Designing a minibinder against ribosomal RNA large subunit methyltransferase H

How do you cover a greasy patch of protein when charged side chains crowd its edges? Burying hydrocarbon is favorable, but taking water away from a charge is costly unless a partner replaces it. That was the problem posed by our target, ribosomal RNA large subunit methyltransferase H from Candidatus Glassbacteria.

The target sequence: MFYRNPVEKFRLLSAQEQAGRGRSDVEIVIVCVGRVRENNLTALCHDYAGRIERCGHAVKVIEVKEEPGGRPDDLVVGRESARLAERIPAGAWTVAMDLRGQVMTSRKFAAGFGRLVERGTRSVCFLIGGPLGLSADLLASCRQRLALSRMTLTHEMARLLLLEQLYRANTIIRGEPYHK

The starting binder, a helical design of 67 residues: SGEAARAMRRLIEFFRRAAREEGPEAAAYLAEPLRDIAERLYSDLGSVSREQYEAFEREIERIERRR

Predicted complex (target, then binder):
Amino acid sequence: MFYRNPVEKFRLLSAQEQAGRGRSDVEIVIVCVGRVRENNLTALCHDYAGRIERCGHAVKVIEVKEEPGGRPDDLVVGRESARLAERIPAGAWTVAMDLRGQVMTSRKFAAGFGRLVERGTRSVCFLIGGPLGLSADLLASCRQRLALSRMTLTHEMARLLLLEQLYRANTIIRGEPYHK
Amino acid sequence: SGEAARAMRRLIEFFRRAAREEGPEAAAYLAEPLRDIAERLYSDLGSVSREQYEAFEREIERIERRR
């Protein structure tokens, strides 16, 4: 009498491979030039990331190395942009954080994010450059350009505000009383 | 702590700069995010005193009215 165990065959299509397909969530990846060195800003970023995760979306923050000072601007921007690009997940919906990008209301941002979730987007990748911003080539390759403010933000402030806005967007989508 | 007080001042300076450079109406959408960030520092993280948090609230309100 032969008994075959079919579980091993279907374990190659594991829960890990199917989890993203069977859920209405995305992985949010934030790739940043530099580190947040101030303890309170770091704690705030972690707190908002945790809040977003409780809304059902994974959050991953990836820091890439700053280019050393005293080098030509074009070299700095090009190298920092290349480091950011290396960390973009395959097939991600890419959003460049750029002061010349679209400024939108929190409700419009939430609606756009919600549409990405509804379409089954696996990951959304936000790119935060250093003080000199993002290269023209990287900007042109992104699906979207977003501005949190028309003024220049430090990378620390840009990361914090992005995480707060992502949390706010998710409360709007879920109908929670955070956004007025 | 001195570190948290500096973080509060950086938030206020950021909002003041936004109101100056973008105009108060364009900067107004930052007021609620910055208030929530300050509230996290006070109530959830315990990094600032109630007095520091209340001073932050007064300063944000003052900047909003100056528009």

Every structure and outcome here was computed from models of the interface, and none was measured. Each trial altered the best design so far, the incumbent, and was compared with it.

1. L34->Y changed a residue in the binder's second helix that had no steady contact with the target. Predicted affinity fell sharply. The variant could not be placed reliably, so contacts offered no explanation, though tyrosine may have disturbed the binder's own packing.

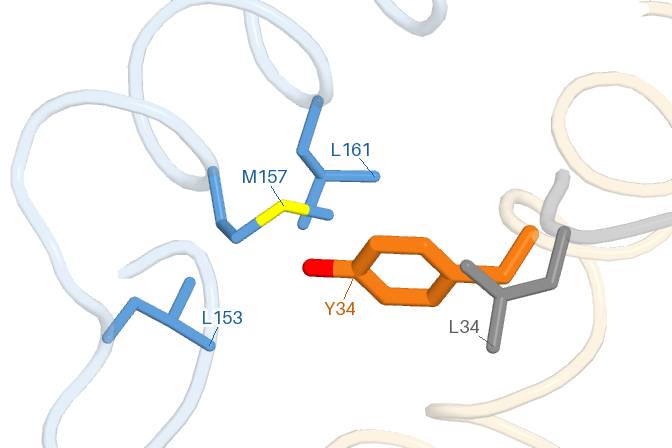
L34->Y, with the old side chain gray, the new one orange, and target L153, M157 and L161 blue. Dashes in these pictures mark polar contacts in a single prediction; a bond that most other predictions lack is treated as absent in the text.

2. S47->P replaced a loop serine that hydrogen-bonded to target N40. The change was predicted to diminish binding, and no dependable complex emerged. Proline lacks the hydroxyl and restricts the backbone, and either could have mattered.

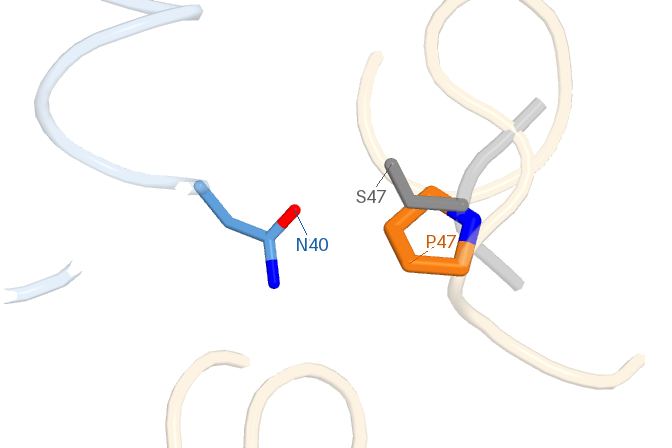
S47->P beside target N40.

3. E39->R reversed a charge on the second helix, at a position with no regular target partner. Predicted affinity held level. The arginine only grazed target Y178, probably too lightly to matter.

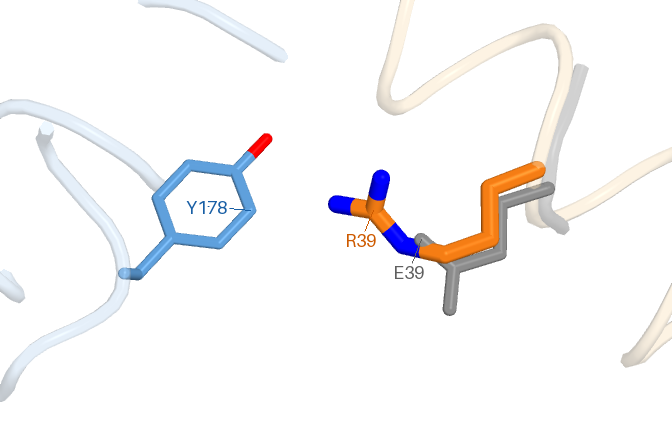
E39->R beside target Y178.

4. E32->G removed a second-helix side chain that brushed target R168. Predicted binding was essentially unchanged. Binder D36 traded hydrogen bonds to target Y48 and Y178 for a salt bridge with target R168, perhaps an even exchange.

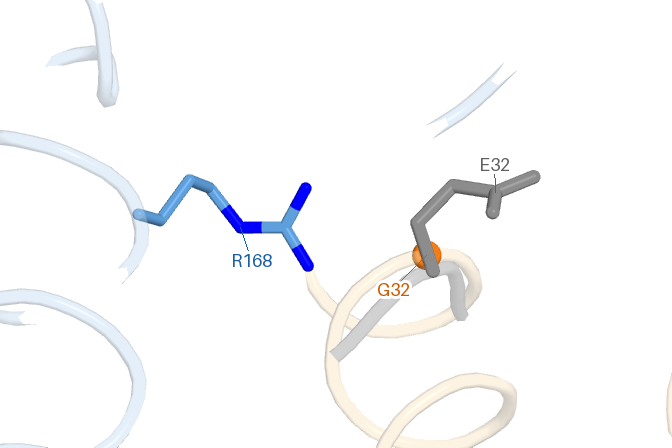
E32->G with target R168.

5. A18->L enlarged a first-helix alanine that rested against target M151. Predicted affinity fell. Leucine still met that methionine, but binder I37 lost contact with target L44, suggesting that the extra bulk shifted how the binder sat.

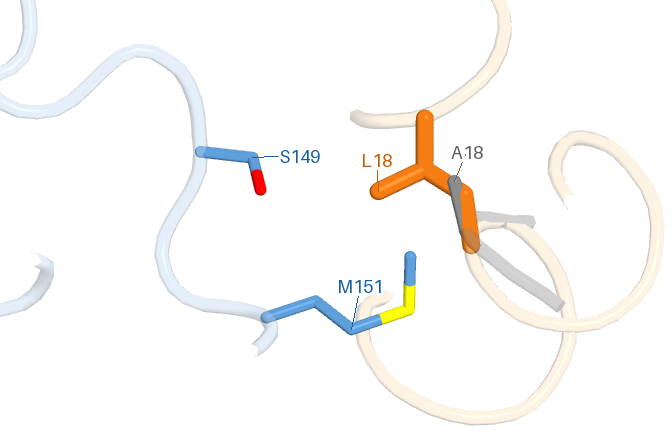
A18->L with target S149 and M151.

6. D36->F replaced a second-helix aspartate that hydrogen-bonded to target Y48 and Y178 while lying near the like charge of target E164. Predicted affinity fell steeply, leaving no trustworthy binding arrangement. Phenylalanine's ring cannot make those bonds and was perhaps too large for this polar spot.

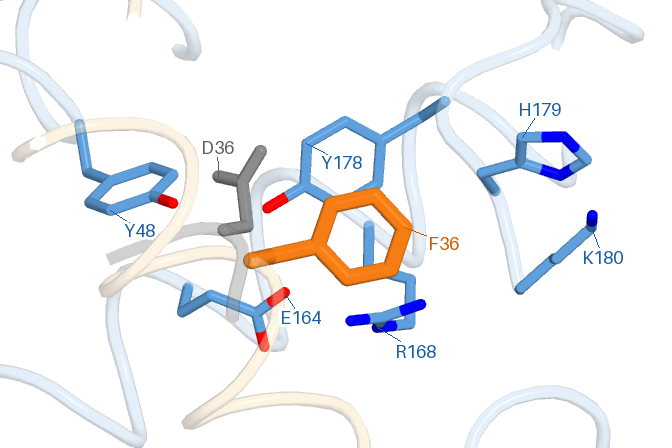
D36->F among target Y48, E164, R168 and Y178.

7. I37->M altered a second-helix residue nestled against target L44, Y48 and L160. Predicted affinity rose greatly, and this variant became the incumbent. Methionine kept those neighbors and also reached target E164, while binder E32 gained a salt bridge with target R168. A longer, unbranched chain probably followed this largely hydrophobic surface more closely.

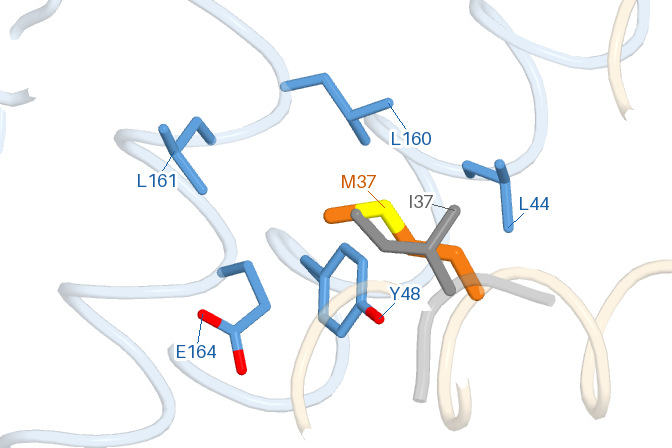
I37->M among target L44, Y48, L160 and E164.

8. D36->S + R40->I changed neighboring turns of the second helix. The aspartate bonded to target Y48 and Y178 and now paired with target R51; the arginine lay against target L44 and R51, positive charge beside positive charge. Together the changes were predicted to boost binding, and both were carried forward. Serine kept the tyrosine hydrogen bonds, and isoleucine contacted target L44, D47, Y48 and R51. Less repulsion and broader packing plausibly helped, although this trial could not divide the credit.

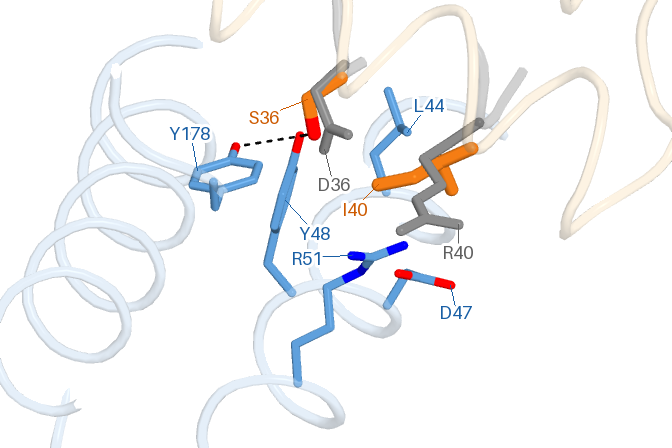
D36->S + R40->I with target L44, D47, Y48, R51 and Y178.

9. L11->Q put an amide in place of a first-helix leucine that now touched target L41, M157 and L160. Predicted affinity fell a long way. No reliable complex was found, but burying a polar group among those greasy residues would likely be costly.

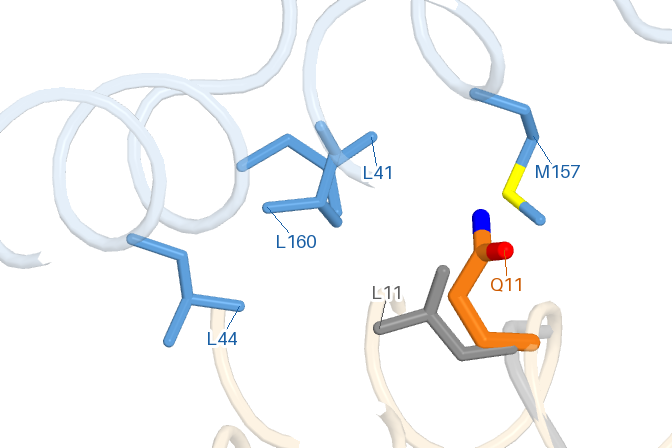
L11->Q, laid onto the earlier design's pose, with target L41, L44, M157 and L160.

10. F14->L trimmed a first-helix side chain lying on target M151, L153 and M157. Predicted affinity stayed about the same, and so the incumbent stood. Leucine only skimmed those residues and target L161; new hydrogen bonds from binder E3 to target N39 and N40 may have compensated.

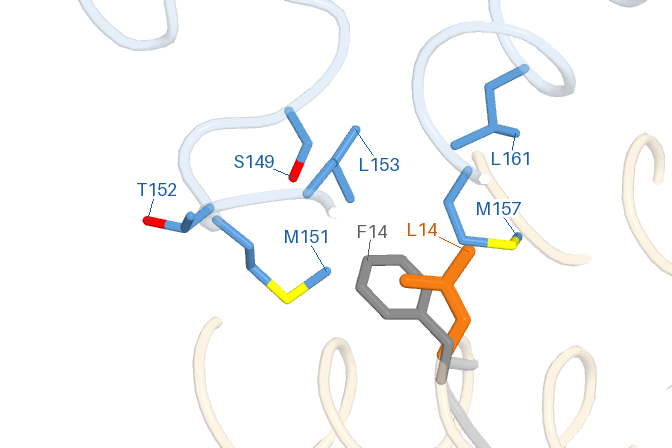
F14->L with target M151, L153, M157 and L161.

11. A18->I returned to the alanine, by now only lightly touching target M151. This was predicted to diminish binding. Isoleucine pressed against the methionine, but binder F14 lost its own contact there. As with leucine, the position seemed to have little room for bulk.

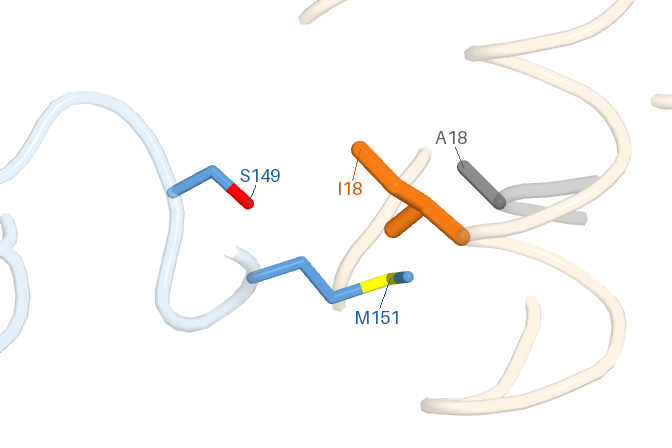
A18->I with target S149 and M151.

12. S47->R lengthened the loop residue, which at this stage scarcely reached target N40. Predicted affinity rose, giving a new incumbent. Arginine hydrogen-bonded to that asparagine, its length presumably spanning a gap that serine no longer bridged well.

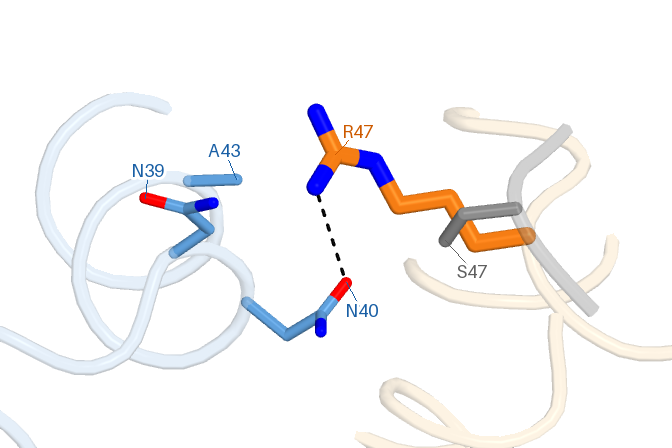
S47->R with target N39, N40 and A43.

13. S36->D restored the original aspartate where serine was hydrogen-bonding to target Y48 and Y178. The reversal was predicted to diminish binding. Aspartate formed salt bridges with target R168 and K180, yet lost the Y48 bond and sat near the negative target E164; binder L11 also lost its packing. Serine therefore appeared useful in its own right, perhaps because it bonded without adding charge.

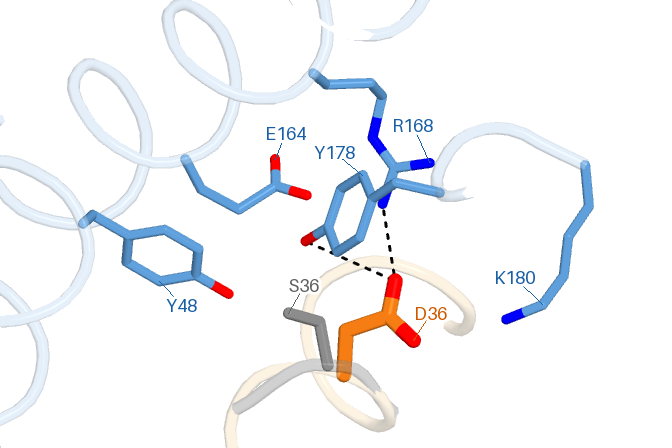
S36->D among target Y48, E164, R168, Y178 and K180.

14. L41->R put a charge on the binder's second helix, where leucine leaned on target L44. Predicted affinity fell heavily. Arginine still touched that residue, but binder Y29 lost its hydrogen bond to the backbone of target L148. A charge beside the hydrophobic surface may have unsettled the wider interface.

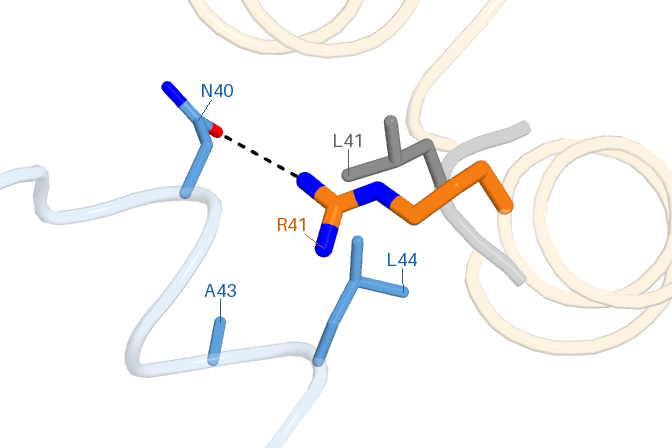
Binder L41->R with target N40, A43 and L44.

15. A7->G + D44->Q altered both helices. The alanine had grazed target E38, N40 and L41, while the aspartate formed a salt bridge with target R51 near the like-charged target D47. Predicted affinity fell. Glutamine made a hydrogen bond to R51 instead, and binder L11 lost its hydrophobic contacts. The missing salt bridge or glycine's tendency to loosen helices could have been responsible.

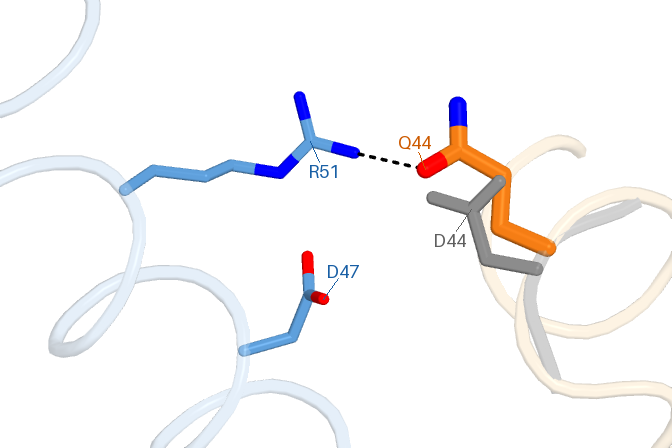
D44->Q with target D47 and R51.

16. A7->Y + P33->R enlarged that same lightly engaged alanine and replaced a second-helix proline seated against target E164 and R168. The pair was predicted to diminish binding. Tyrosine covered target E38, N40 and L41; arginine bonded to target S106 and paired with target E164, but approached the positive target R168. Binder L11 and F14 both lost some packing, which may have outweighed the gains, though neither change was tested alone.

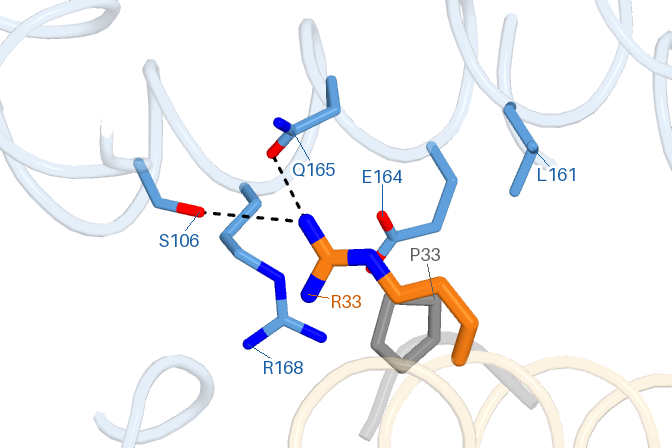
P33->R among target S106, L161, E164 and R168.

17. M37->I + I40->W replaced the methionine touching target L44, Y48, L160 and E164 and the isoleucine touching target L44, D47, Y48 and R51. Predicted affinity fell sharply. Binder I37 retained only target L160, and tryptophan missed target L44. Given trial 7, losing methionine probably contributed, but the large indole could also have pushed the helix away.

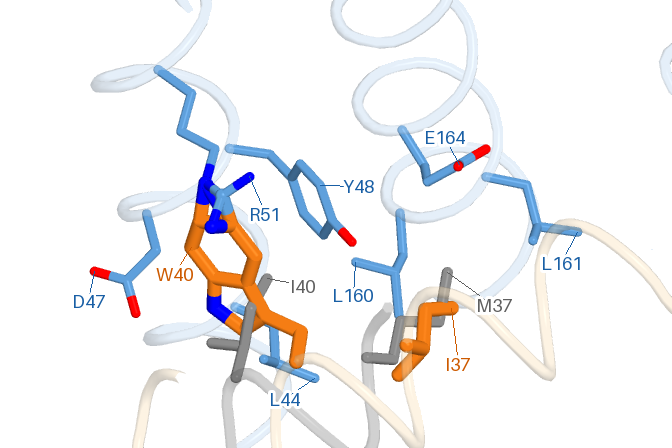
M37->I + I40->W with target L44, D47, Y48, R51, L160 and E164.

The best design overall came from trial 12. It carried D36->S + I37->M + R40->I + S47->R, its complex was modelled with confidence, and its predicted affinity stood far above that of the start.

Its sequence: SGEAARAMRRLIEFFRRAAREEGPEAAAYLAEPLRSMAEILYSDLGRVSREQYEAFEREIERIERRR

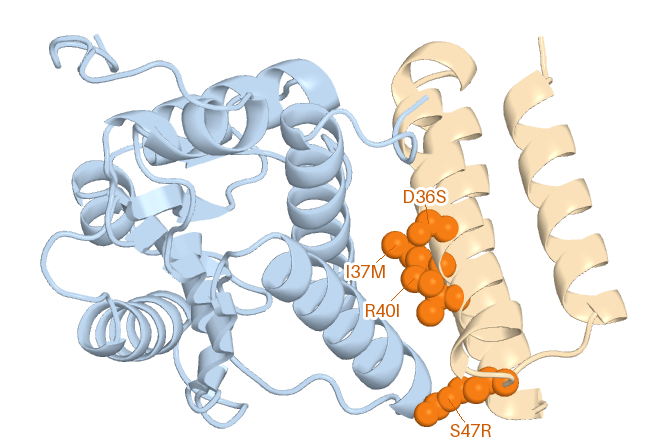
The whole final complex, with the target pale blue, the binder pale orange, and side chains that differ from the start as orange spheres.

So what did this target want? The predictions favored a hydrophobic center: binder M37 on target L44, Y48 and L160, binder L11 on target L41, M157 and L160, and binder L41 on target L44. Isoleucine at binder position 40 extended that surface, though its benefit was never isolated, and position 14 accepted phenylalanine or leucine.

Around the edge, they favored a small, neutral hydrogen-bonding residue at binder position 36, facing target Y48 and Y178, and arginine at 47, reaching target N40. The best design also kept binder Y29 bonded to the target backbone, binder P33 against target E164 and R168, and binder D44 paired with target R51.

They disfavored glutamine at binder position 11, arginine at 41, extra bulk at 18, the aromatic replacements tried at 34 and 36, and proline at 47. And new salt bridges were no guarantee: several variants gained them, lost packing elsewhere, and fell in predicted affinity.